Editing a nanobody against an acyl carrier protein

The target is an acyl carrier protein from Eubacteriales, or possibly one domain of it.

Target sequence: MALLQLTCNIYGIRMNTVDERLKTIILSTMRIGIDLEDIEEETDLINDLLFDSIQVLRLISRIEEEFAITIENEDSLVELVQNYGLLKGFIEKTVTGDSRC

Starting nanobody, numbered sequentially along the chain: QVQLQESGGGLVQAGGSLRLSCAVSGISLRKALMYWYRQAPGKQRELVAIIVTESSTQYADSAKGRFTISRDNTKNTVYLQMDNLKPEDTAVYYCNAYRGSKDYWGQGTQVTVSS

Structure prediction before any mutation:
Amino acid sequence: MALLQLTCNIYGIRMNTVDERLKTIILSTMRIGIDLEDIEEETDLINDLLFDSIQVLRLISRIEEEFAITIENEDSLVELVQNYGLLKGFIEKTVTGDSRC
Amino acid sequence: QVQLQESGGGLVQAGGSLRLSCAVSGISLRKALMYWYRQAPGKQRELVAIIVTESSTQYADSAKGRFTISRDNTKNTVYLQMDNLKPEDTAVYYCNAYRGSKDYWGQGTQVTVSS
């Protein structure tokens, strides 16, 4: 089993995008089952998906672990979770210079 | 349709100040990540500052304490206040918006700091 390929795009065949990985983390943090397609660019995790403060903290921890990043500005985190597209974009820009495949 | 237009560059003596502006059309600032980058001759473009909201900013080490990124949502404009400028700050400064997994760039504005 080539487990390392689950985290890398080696042959031009993309295994998982930031979009897919982030949506999976969001869904696993929720208490309510919704589909990946129900998370849209403008989705507000707090006001649309009703994340409480504990869920936000769990989400942040899982994001840092999954993408091997550190999020240093706590005020930015609150703003980012209120707009899925901004959260995704922040992660995408942060990992662009990191080819840990 | 997204357009970014930088202005405010120029020649300034070391220790001086400049304020750069980036007028944005085609998107609301609230819906994009906004950045300032710079590129000196023969070097790679480097990050200078990030703004998500007025209270959510980040800076490269070279800019901390001297540069301030801000925005005016009424004018849909991002600013970079540059104080205590040094010759090594000489570069073309670029405004960048990131939205929908796409980068949008302005044309750049030249900043030249003389010793």

All structures and outcomes here are computational predictions, untested by experiment.

The first variant, L33H+Y35S+Y98F, is predicted to bind much worse than the starting design, and has no reliable pose. Originally, CDR1 Leu33 rests against the target's Leu86, Gly89 and Phe90, CDR1 Tyr35 meets target Lys93, and CDR3 Tyr98 hydrogen-bonds to target Glu92. The edits put a polar ring on a greasy patch, shrink one tyrosine and remove the other's hydroxyl, so any could be responsible. The starting design remains the template, the best design so far, on which new edits are made.

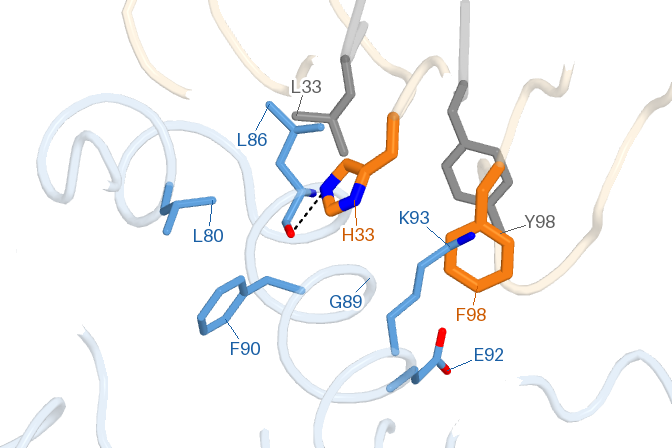
L33H and Y98F near target Leu86, Gly89, Phe90, Glu92 and Lys93, with old side chains gray, new ones orange and target residues blue. Here and below, any dashes link polar atoms that lie close in one sampled model; the text goes by what most predictions agree on, which may be fewer bonds.

Q58E, in CDR2, leaves predicted binding about the same. Gln58 only grazes the target's Asn73, Ser76 and Phe90, while Glu58 settles against Asn73. The added charge forms no salt bridge, and the edit is not kept.

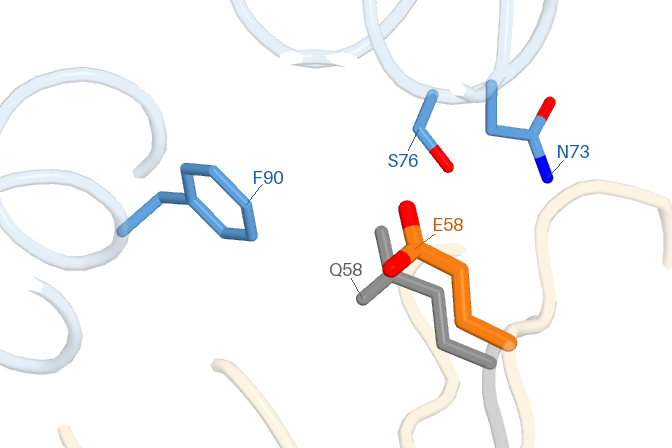
Q58E beside target Asn73, Ser76 and Phe90.

V52I+G100W is predicted to bind better and becomes the template. In CDR2, Val52 hardly reaches the target, whereas the longer Ile52 lies against its hydrophobic Leu80 and Phe90. In CDR3, Gly100 has no lasting contact, but Trp100 leans on target Glu41. The binder also gains hydrogen bonds from Thr53 to target Glu79 and from Arg99 to target Asn83 and the Glu41 backbone, while losing one from its Thr57 backbone to target Asn73. Both larger side chains plausibly fill empty space, though their contributions cannot be separated.

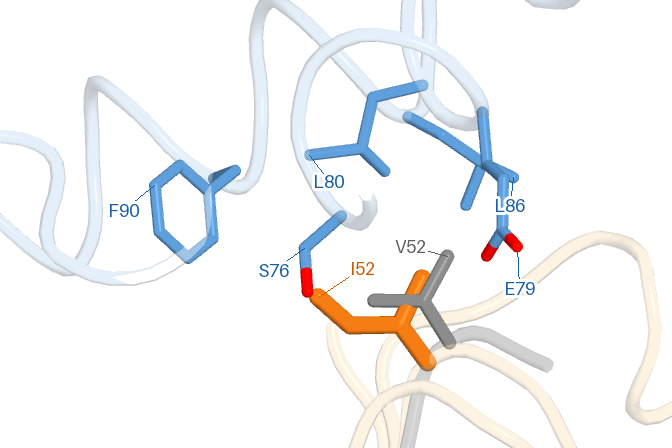
V52I with target Glu79, Leu80, Leu86 and Phe90.

With L33F, the nanobody is predicted to bind much worse, and its placement becomes uncertain. Phenylalanine is chemically suited to the target patch of Leu86, Gly89 and Phe90 that Leu33 covers, but its rigid ring may not fit with the loop arranged as it is. The template keeps Leu33.

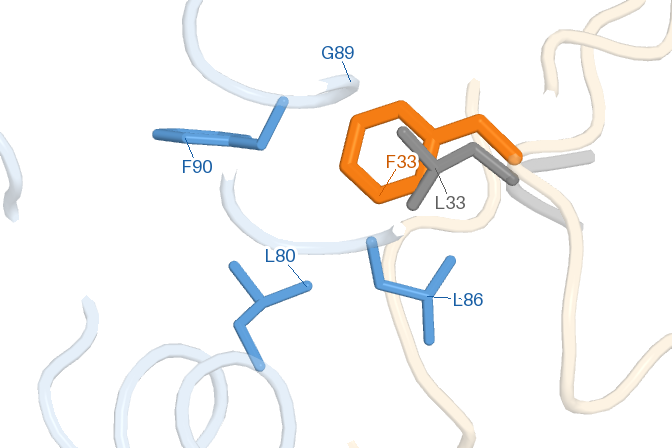
L33F facing target Leu86, Gly89 and Phe90.

L29F+K31S+L33F, all in CDR1, is predicted to bind better and is carried forward. The pose shifts, and Phe33 covers the same target residues that leucine did. Lys31 only brushed target Glu42 and Leu86, whereas Ser31 nestles against target Glu41 and hydrogen-bonds to Asn83. Position 29 makes no stable contact with either side chain.

In the new pose, binder Ser28 hydrogen-bonds to target Glu42, and Trp100 reaches target Tyr84 and Gly85. The binder's Tyr35 and Tyr37 lose their hold on target Lys93, and Ile52 draws back from target Leu80. Since L33F alone was unfavorable, its effect appears to depend on its neighbors; a smaller residue at 31 may let the loop settle differently.

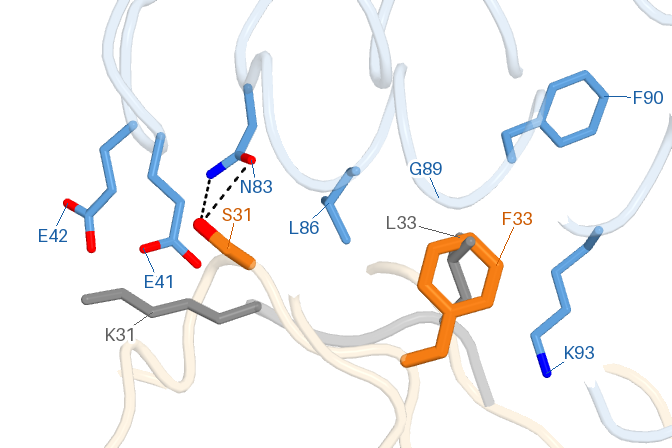
L33F and K31S among target Glu41, Asn83, Leu86, Gly89 and Phe90.

S31R gives a variant predicted to bind much worse, with no dependable pose. Arginine might seem a natural partner for the target's acidic Glu41 and Glu42. However, it removes the serine hydroxyl next to target Asn83 and probably needs more room than this site offers. Ser31 stays.

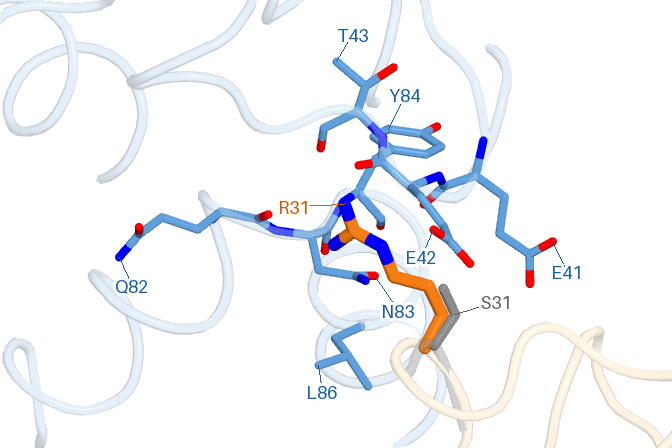
S31R laid onto the template's pose, near target Glu41, Glu42 and Asn83.

R99H, in CDR3, is predicted to bind better and joins the template. Arg99 forms a salt bridge with target Glu41; His99 instead hydrogen-bonds to that residue and lies against it. Binder Ser28 also gains contact with Glu41. A compact ring may fit here more snugly than a long, flexible arginine, and an exposed salt bridge often contributes little because water competes for both charges.

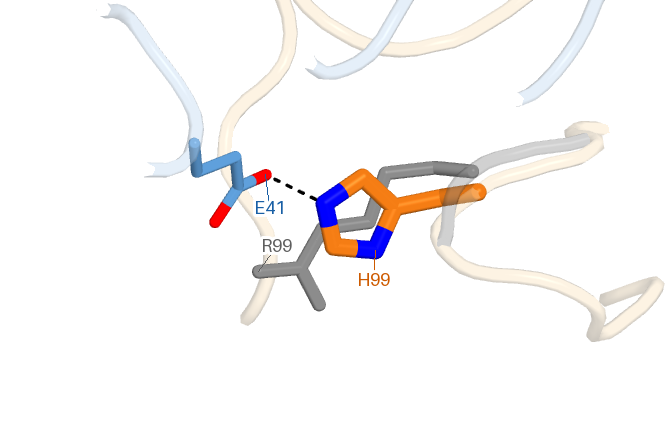
R99H next to target Glu41.

Restoring lysine with S31K yields a nanobody predicted to bind much worse, and no convincing pose emerges. Lysine was tolerated in the earlier arrangement, but Ser31 now sits close against target Glu41 and Asn83. As with arginine, bulk seems to outweigh a favorable charge, and the edit is dropped.

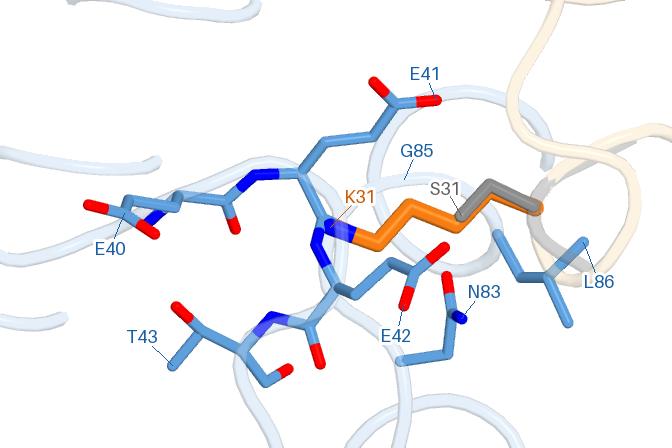
S31K superimposed on the template's pose, near target Glu41, Glu42 and Asn83.

S28T+F33L+W100P is predicted to bind much worse and is set aside. In CDR1, Thr28 still touches target Glu41 and Glu42, but its hydrogen bond moves from Glu42 to Glu41. Leu33 keeps target Gly89 and Phe90 while losing Leu86. Pro100 retains none of tryptophan's contacts with target Glu41, Tyr84, Gly85 and Lys88, and neighboring Ser101 loses its hydrogen bond to Lys88. Losing the broad tryptophan ring is a plausible cause, although it is not tested alone.

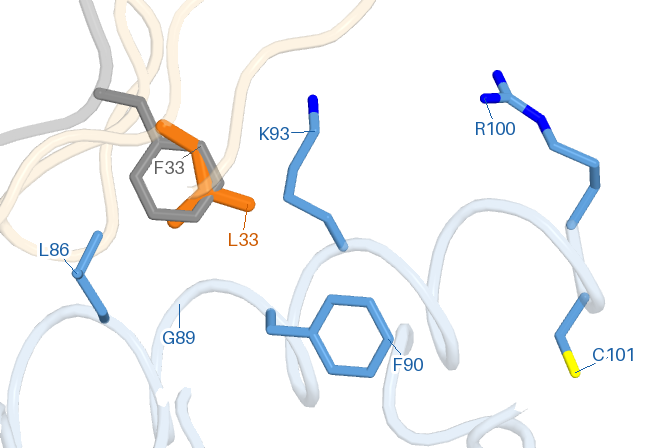
F33L near target Leu86, Gly89 and Phe90.

The variant F33L+T53Y is predicted to bind worse. Leu33 reaches target Leu86 and Gly89 but misses Phe90. In CDR2, Tyr53 lies against target Glu79 and Leu86, giving up threonine's hydrogen bond to Glu79. The backbone of binder Glu54 and Ser55 now bonds to Glu79, and Ile52 meets target Phe90, but these gains apparently do not compensate. Phe33 and Thr53 remain.

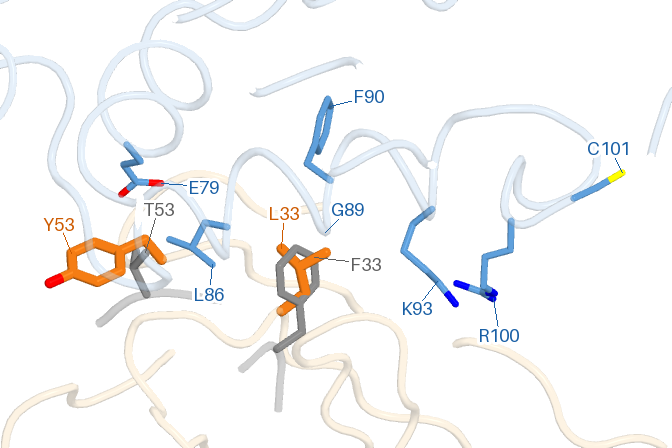
F33L and T53Y with target Glu79, Leu86, Gly89 and Phe90.

R30H+S31Q+H99R is predicted to bind much worse and cannot be placed reliably, so the template stands. In the template, CDR1 Arg30 rests on target Glu42, Ser31 bonds to target Asn83, and His99 bonds to target Glu41. The edits disturb all of these, enlarging position 31 and undoing a favorable change at 99, so no single one can be blamed.

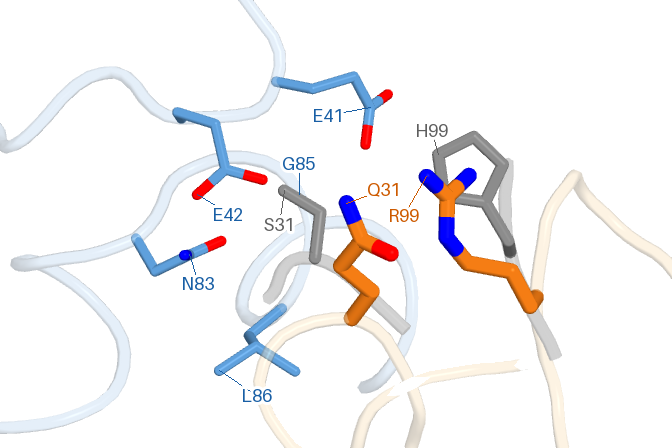
H99R and S31Q near target Glu41, Glu42 and Asn83.

S31N+S56D+Y98H is likewise predicted to bind much worse, lacks a well-defined pose and is discarded. Asparagine is bulkier than Ser31. In CDR2, Ser56 skims target Glu79, so aspartate could bring like charges together. Histidine is shorter than Tyr98 and may be unable to bond to target Glu92 while also covering Gly89 and Lys93. These are possibilities that the combined variant cannot distinguish.

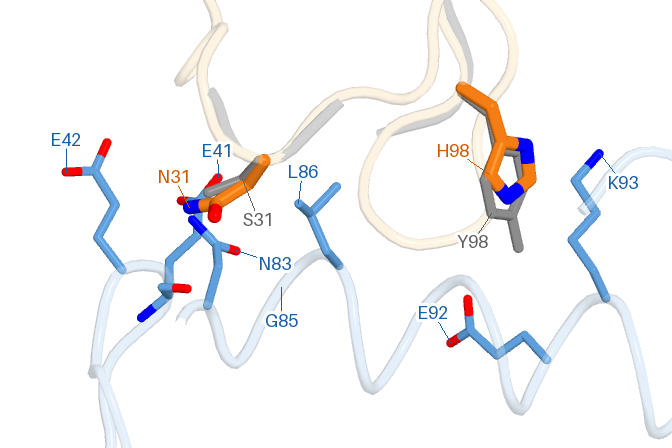
Y98H and S31N laid onto the template's pose, near target Glu41, Asn83, Glu92 and Lys93.

With S55G, in CDR2, the design is predicted to bind worse. Ser55 hydrogen-bonds to target Glu79, which glycine scarcely reaches. A hydroxyl is a good donor to a carboxylate, and glycine may also loosen the loop. The template retains serine.

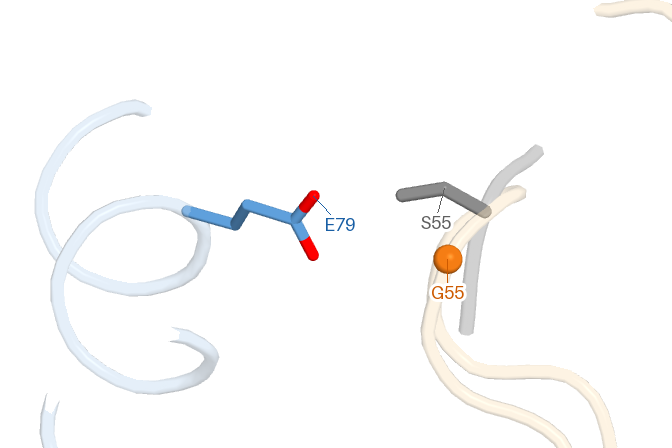
S55G beside target Glu79.

S28N+S31T+I50M is predicted to bind much worse and is not adopted. Asn28 preserves a hydrogen bond to target Glu42 but fits against it less closely. Thr31 touches target Glu41 and Gly85, and bonds to Glu41 instead of Asn83. CDR2 position 50 has no persistent target contact as either isoleucine or methionine. Elsewhere, Phe33 gains target Lys93 and Tyr98 loses target Gly89. The lost Asn83 bond may matter, but these modest changes do not fully explain so large a drop.

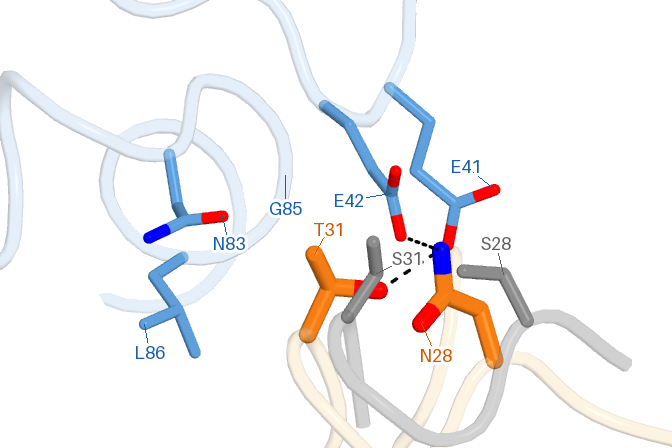
S31T and S28N among target Glu41, Glu42, Asn83 and Gly85.

S31G is predicted to bind worse, so Ser31 stays. Glycine only skirts target Asn83, Gly85 and Leu86, without serine's hydrogen bond or its contact with Glu41. The penalty is milder than for lysine or arginine, suggesting that the hydroxyl helps and that overfilling this site costs more than leaving it empty.

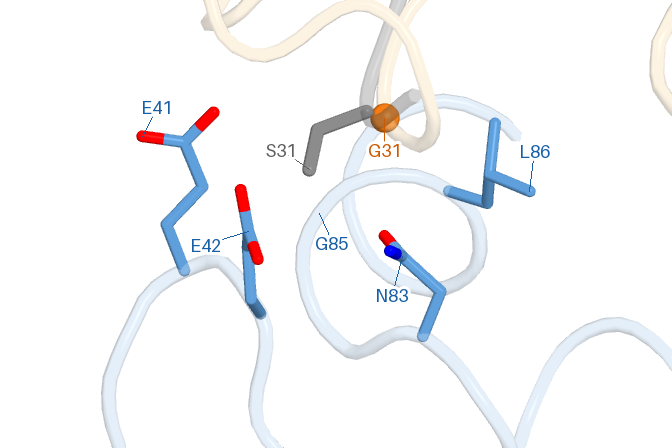
S31G near target Glu41, Asn83, Gly85 and Leu86.

For S31K+Y35E+W100D, binding is predicted to be much worse, with no trustworthy pose. S31K alone already has that effect, so little can be learned about its companions. Glu35 replaces a tyrosine that hardly meets target Lys93, and Asp100 swaps a broad ring for a negative charge near target Glu41. None is kept.

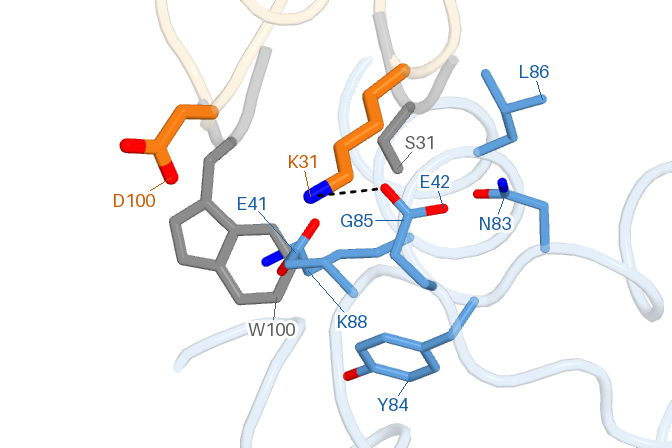
S31K and W100D near target Glu41, Asn83, Tyr84, Gly85 and Lys88.

H99A is predicted to bind worse. Alanine cannot maintain histidine's contact or hydrogen bond with target Glu41. Binder Ser28 also loses Glu41, and Trp100 loses target Tyr84 and Gly85, although binder Arg30 and Ser31 find new hydrogen bonds. His99 may therefore help position its neighbors as well as grip the target, and it remains in the template.

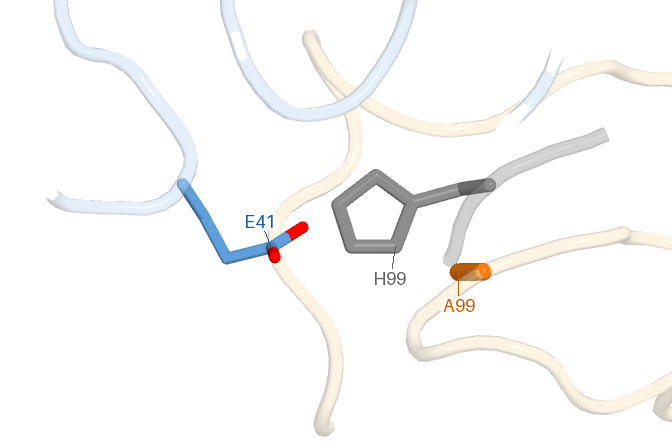
H99A next to target Glu41.

The variant I52T is predicted to bind much worse, with no settled pose, and is dropped. Ile52 only lightly touches target Leu80 and Leu86, so direct contacts do not account for the size of the loss. Its hydrophobic bulk may support the binder's loops or keep water away from the greasy patch, roles that a smaller, polar threonine would fill poorly.

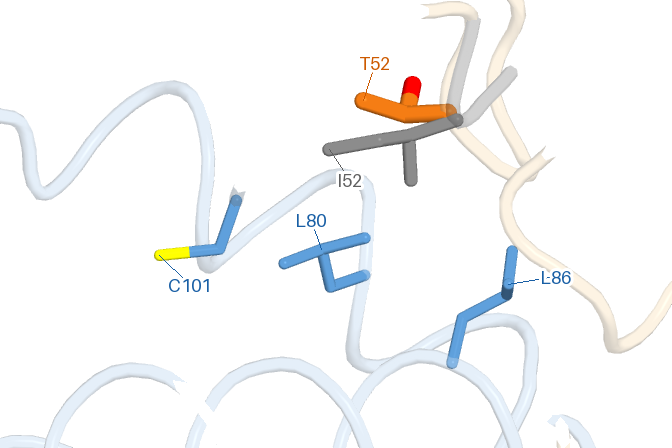
I52T superimposed on the template's pose, near target Leu80 and Leu86.

The best design overall carries L29F+K31S+L33F+V52I+R99H+G100W. It is predicted to bind much better than the starting nanobody, and its interface is modelled with confidence.

Final sequence: QVQLQESGGGLVQAGGSLRLSCAVSGISFRSAFMYWYRQAPGKQRELVAIIITESSTQYADSAKGRFTISRDNTKNTVYLQMDNLKPEDTAVYYCNAYHWSKDYWGQGTQVTVSS

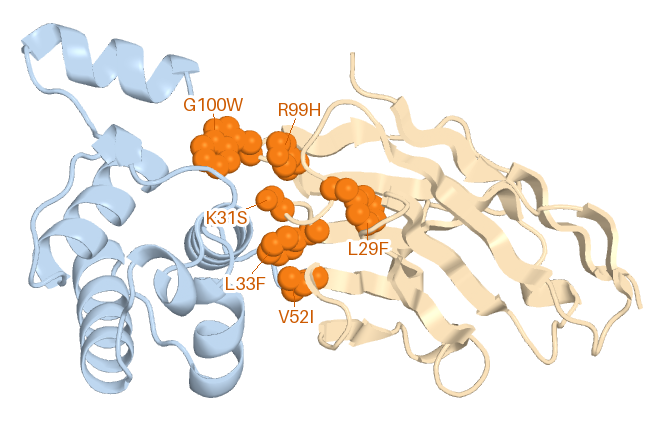
The final complex, with the target pale blue, the binder pale orange and side chains that differ from the start as orange spheres.

Against this target, the predictions favor hydrophobic cover on its helical patch, surrounded by compact hydrogen-bonding groups. Binder Phe33 spans target Leu86, Gly89 and Phe90, though it is favored only alongside the accompanying CDR1 edits, and position 52 does best as a hydrophobic residue such as isoleucine. The large ring of Trp100 covers target Glu41, Tyr84, Gly85 and Lys88. Tyr98 lies over target Gly89 and Lys93 and bonds to Glu92, while Ser101 bonds to target Lys88 and Glu92.

Around the target's Glu41, Glu42 and Asn83, the predictions favor a small hydroxyl at binder position 31 and histidine at 99, accompanied by Ser28 and Arg30. Target Glu79 is served by the hydroxyls of binder Thr53 and Ser55. The changes to avoid are long basic side chains at 31 despite the acidic surroundings, a small polar residue at 52, and trimming away the hydrogen-bonding side chains at 31, 55 or 99.